A nanobody against a DUF2087 domain-containing protein

The surface that the nanobody covered on this target, a DUF2087 domain-containing protein from Arthrobacter terrae, was made mostly of loops and strands, with a few helical residues. It mixed acidic, basic and hydrophobic side chains. All structures and outcomes here were a prediction model's reading of the interface, and none was measured in a laboratory.

Target sequence, which may be one domain of the protein: MLTGIPRNAADRDEVLAHLVIRLFGTEDVLSEPEVNRLLSTVTADVPTLRRALVDFAFLRRDRDGSLYWRTA

Starting nanobody, a VHH of 119 residues: QVQLQESGGGLVQAGGSLRLSCAASGTFIGNKIMGWYRQAPGKQREWVAGISFRGSAAYADFVKGRFTISRDNAKNTVFLQMNSLKPEDTAVYYCNRVEAVDDDEPVPWGKGTQVTVSS

Residues were numbered sequentially along each chain, without an antibody numbering scheme. At each step a script mutated the best design so far, called the template, and the variant was compared with it. The first template was the starting nanobody, which could not be placed reliably on the target.

Step 1. S56A, in the binder's CDR2 loop, lowered predicted affinity. Alanine kept the side chain small but removed the hydroxyl group that lets serine form hydrogen bonds. That loss may have mattered, but neither design had a dependable placement, so no particular bond could be blamed. Ser56 stayed in the template.

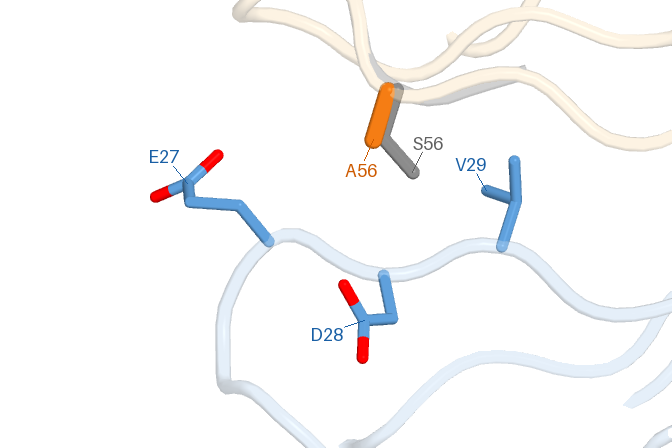
The S56A site near target Glu27, Asp28 and Val29, with the old side chain in gray, the new one in orange and target residues in blue. Each close-up shows one of several predicted models, with close polar atoms joined by dashes; the text goes by what most predictions agree on, which may be fewer bonds.

Step 2. With D103E, in CDR3, predicted affinity held about level. Glutamate preserved the negative charge and extended its reach by one methylene group. The binder's position on the target was uncertain before and after, which left no contacts to compare, and the mutation was not kept.

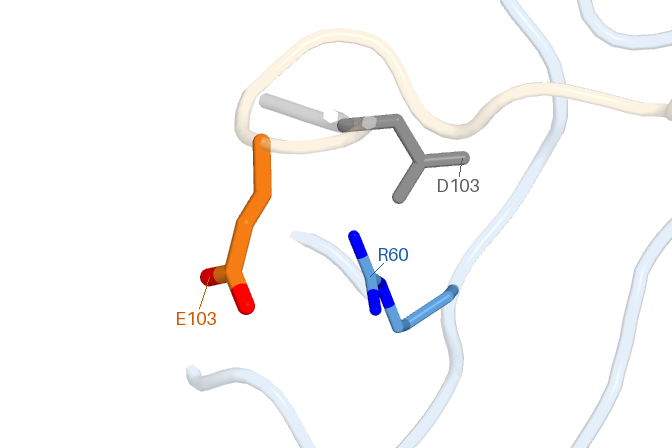
The D103E site with target Arg60.

Step 3. D103S, at the same CDR3 position, also left predicted affinity essentially unchanged. This time the charge was removed and the side chain shortened, and the placement remained unresolved. Since aspartate, glutamate and serine fared alike, this template seemed to draw little from the charge at position 103. Asp103 was retained.

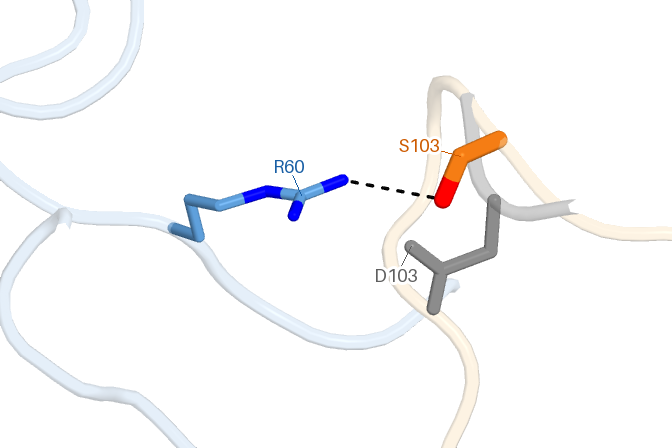
The D103S site with target Arg60.

Step 4. Predicted affinity fell with A100S in CDR3. Serine added a polar hydroxyl to a small nonpolar side chain, a change that can be costly if the group is buried without a hydrogen-bonding partner. With no trustworthy model of either complex, that explanation remained a guess. The template kept Ala100.

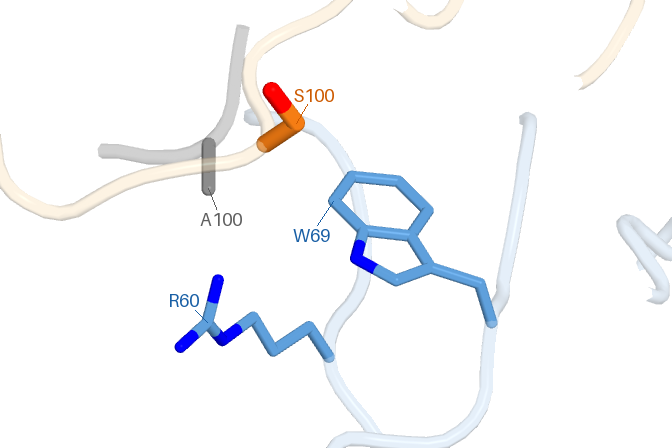
The A100S site with target Arg60 and Trp69, with the old binder laid onto the new pose.

Step 5. S56I, in CDR2, brought predicted affinity down. Isoleucine is much larger than the alanine tried in step 1, but neither has a hydroxyl. Their shared outcome suggested that serine's polarity mattered and that size alone was not the issue, although the placement was still too uncertain to confirm it. The mutation was discarded.

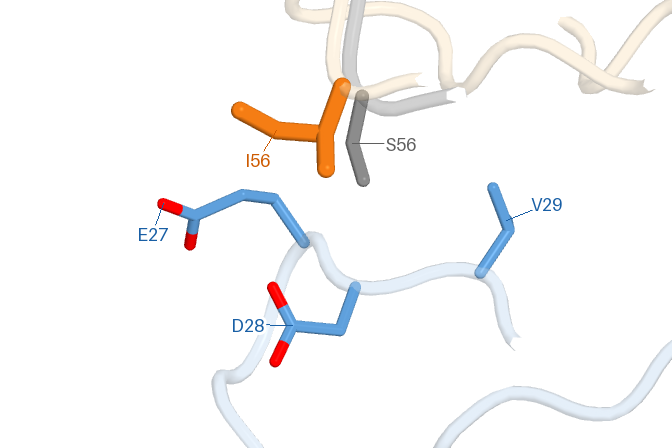
The S56I site with target Glu27, Asp28 and Val29.

Step 6. Y59F, at the end of CDR2, made no appreciable difference to predicted affinity. The aromatic ring was preserved and only its hydroxyl was lost. That group apparently contributed little in this template, whose position on the target stayed in doubt. The starting sequence remained the template.

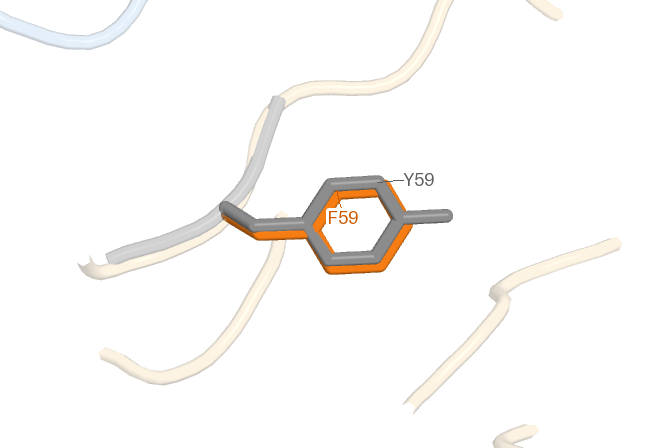
The Y59F site, with no target residue close enough to be drawn.

Step 7. F28D, in CDR1, raised predicted affinity. A large hydrophobic ring gave way to a short acidic side chain, and the nanobody now had a placement firm enough for its contacts to be read. The binder's Asp28 itself made no consistent contact with the target, so direct interactions did not explain the gain. The mutation may have changed the shape of CDR1 or disfavored competing placements. It was carried into the template.

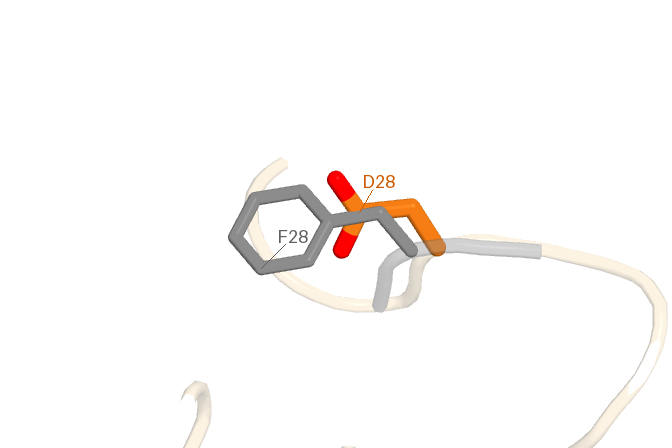
The F28D site, with no target residue close enough to be drawn.

Step 8. A57I, in CDR2, caused predicted affinity to fall. The binder's Ala57 had only grazed target Val29, and with isoleucine the complex could no longer be modelled reliably. A larger hydrophobic group might have seemed a natural partner for valine, but a light contact did not imply spare room. The branched side chain may have crowded the interface or distorted the loop. Ala57 stayed.

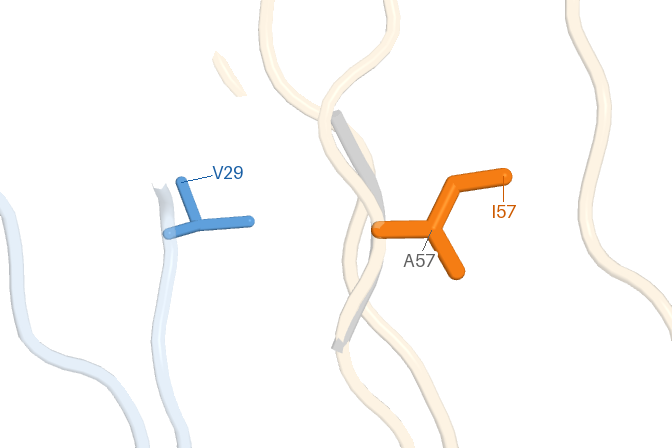
The A57I site with target Val29.

Step 9. Predicted affinity rose with V101E in CDR3. Valine had made only glancing contact with target Arg61, Asp62 and Arg63. Glutamate lay against both arginines and formed a salt bridge with Arg61, while its backbone hydrogen-bonded to the backbone of that same strand residue. An acid with a flexible stem suited this basic patch, since it could pair with the charge and rest along the arginine side chains. These gains apparently outweighed losses nearby: the binder's Val98 left target Asp62, and its Glu99 gave up a main-chain hydrogen bond with target Arg63. V101E joined F28D in the template.

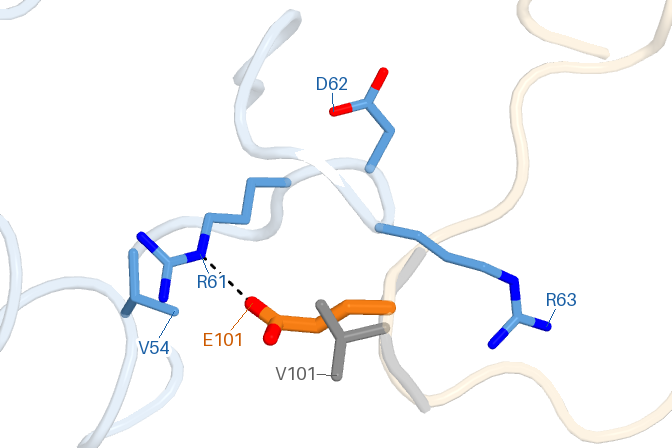
The V101E site with target Val54, Arg61, Asp62 and Arg63.

Step 10. A58V, in CDR2, reduced predicted affinity. Alanine had rested against target Val29 and Leu30, and valine kept those contacts while also reaching Ser31. Elsewhere, the backbone of the binder's Glu101 gained a hydrogen bond to target Arg63, but the binder's Ser56 lost its hydrogen bond to the backbone of Val29. The added bulk plausibly nudged CDR2 out of its close fit with the target loop, at a cost that the new contacts did not repay. The template was unchanged.

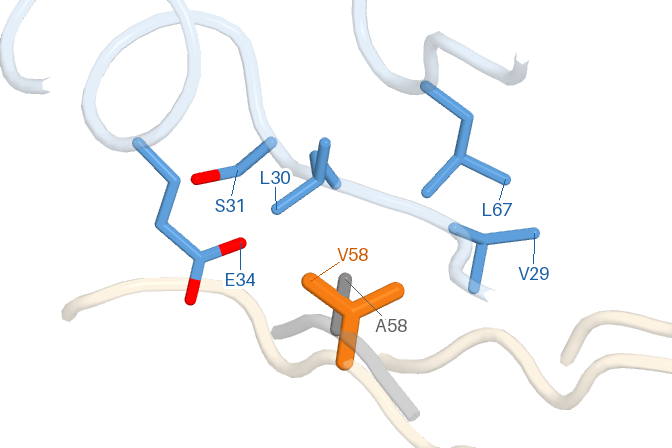
The A58V site with target Val29, Leu30, Ser31, Glu34 and Leu67.

Step 11. I33W, in CDR1, sent predicted affinity sharply down. Ile33 had nestled against target Val29 and Trp69, bridging hydrophobic residues from a loop and a strand. With tryptophan, no dependable placement remained. The new side chain was still hydrophobic, so its broad, rigid ring was the likely problem in a space that had fitted isoleucine. The mutation was dropped.

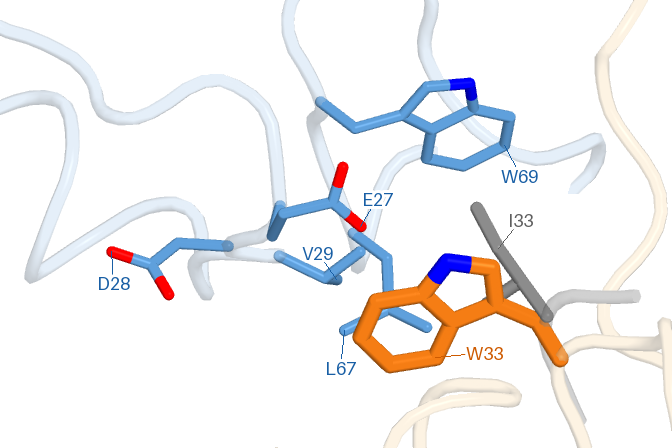
The I33W site with target Glu27, Asp28, Val29, Leu67 and Trp69.

Step 12. For S56Y+A57V, both in CDR2, predicted affinity fell steeply. Ser56 had lain against the target's Asp28 and hydrogen-bonded to the backbone of Val29, while Ala57 had brushed Val29. The variant's placement was unreliable. Tyrosine carries a hydroxyl, but much farther from the backbone than serine does, and valine added branching where isoleucine had already fared poorly. Either mutation could have disturbed the fit, and their effects could not be separated. Neither was kept.

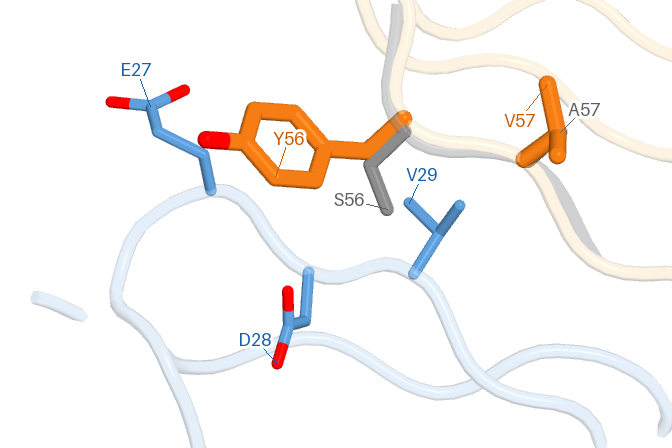
The S56Y+A57V sites with target Glu27, Asp28 and Val29.

Step 13. D103E, tried in CDR3 of the current template, increased predicted affinity. Aspartate had formed a salt bridge with target Arg60 and a hydrogen bond from its backbone to Arg63. Glutamate kept the salt bridge and lost the hydrogen bond, while the binder's Val98 regained contact with target Asp62. The longer side chain may have let the loop settle while still reaching Arg60. The same mutation had been neutral in step 2, before F28D and V101E were present, so its value evidently depended on the rest of the design. It entered the template.

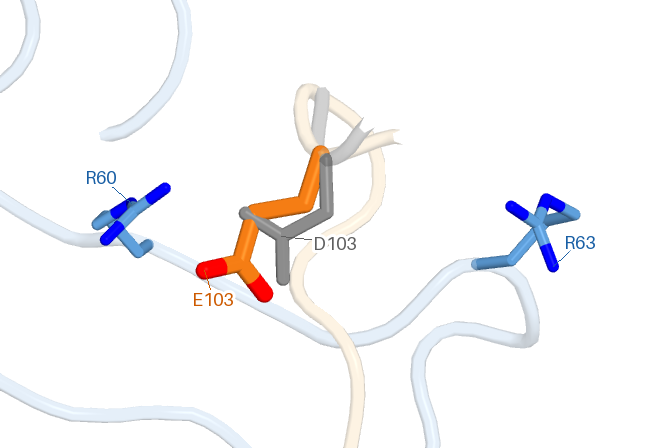
The D103E site with target Arg60 and Arg63.

Step 14. A large fall in predicted affinity followed G50S in CDR2. Gly50 had been in faint contact with target Val29 and Leu67, and serine left the binder without a credible placement. Having no side chain, glycine probably allowed these hydrophobic residues to approach closely. Even serine would have added volume and polarity there, and it might also have altered the local backbone. Gly50 was retained.

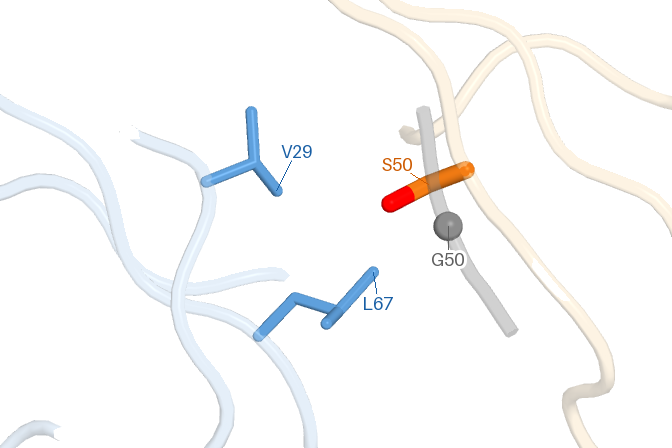
The G50S site with target Val29 and Leu67.

Step 15. A57L+V98L, in CDR2 and CDR3 respectively, lowered predicted affinity greatly. Ala57 had just reached target Val29, and Val98 had sat against target Asp62, Leu67 and Trp69. After both were enlarged, the complex lost its well-defined arrangement. Crowding was a reasonable inference, in keeping with the other large side chains tried at position 57. V98L was never tried alone, however, so its share of the loss was unknown. The template stayed as it was.

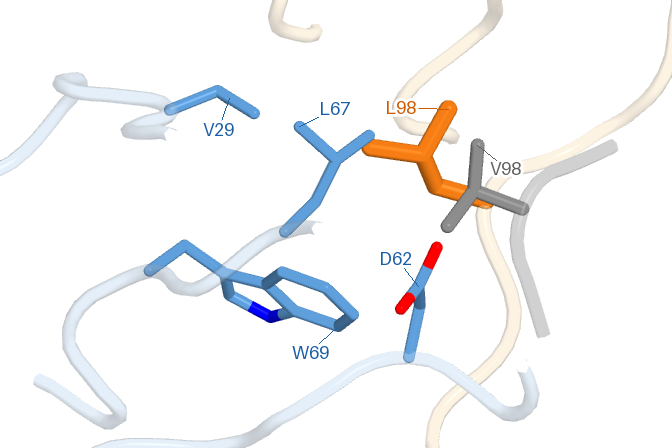
The V98L site with target Val29, Asp62, Leu67 and Trp69.

Step 16. With F53S+V107T, in CDR2 and CDR3 respectively, predicted affinity rose. Phe53 had made no lasting contact with the target, whereas Ser53 lightly met Glu27. Neither valine nor threonine at position 107 engaged the target consistently. The binder's Ser52 gained contact with target Val29, but its Val98 left Asp62 and its Glu103 lost the salt bridge with Arg60. Both mutations replaced nonpolar side chains with polar ones, and a smaller residue at 53 may have helped CDR2 settle. The mixed contact changes did not clearly explain the gain, and neither mutation could be credited alone. Both were kept.

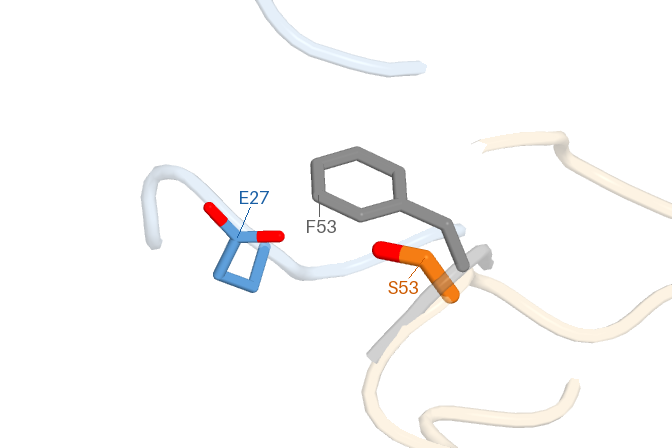
The F53S site with target Glu27.

The best design overall was the product of step 16, carrying F28D+F53S+V101E+D103E+V107T. Its predicted affinity was far above that of the starting nanobody, and its interface was modelled with confidence.

Final sequence: QVQLQESGGGLVQAGGSLRLSCAASGTDIGNKIMGWYRQAPGKQREWVAGISSRGSAAYADFVKGRFTISRDNAKNTVFLQMNSLKPEDTAVYYCNRVEAEDEDEPTPWGKGTQVTVSS

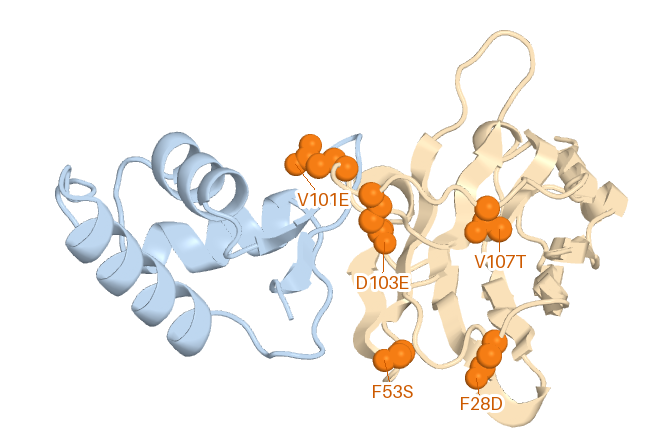
The whole final complex, with the target in pale blue, the binder in pale orange and the side chains that differ from the start as orange spheres.

Taken together, the predictions favored a close fit, made by small side chains, along the target loop from Glu27 to Leu30. In the final model, the binder's Ser52 and Ser56 hydrogen-bonded to the backbones of Glu27 and Val29 respectively, Arg54 lay against Glu27, and Ala58 rested on Val29 and Leu30. Glycine at 50 and alanine at 57 were preferred to the larger residues tried. The target's hydrophobic Val29, Leu67 and Trp69 were met by modest aliphatic side chains at binder positions 33, 98 and 100, while framework Trp47 covered target Ser66 and Leu67.

For the target's arginines, the predictions favored an acidic CDR3. The binder's Glu99 paired with Arg63, Glu101 with Arg61 and Asp102 with Arg60, supported by hydrogen bonds from the backbones of Glu101 and Glu103. Polar residues at 28, 53 and 107 accompanied gains despite little or no direct contact, the latter two only as a pair. The changes to avoid, by these predictions, were replacing Ser56, adding a hydroxyl at 100 and, above all, adding bulk around target Val29 at binder positions 33, 50, 57 or 58.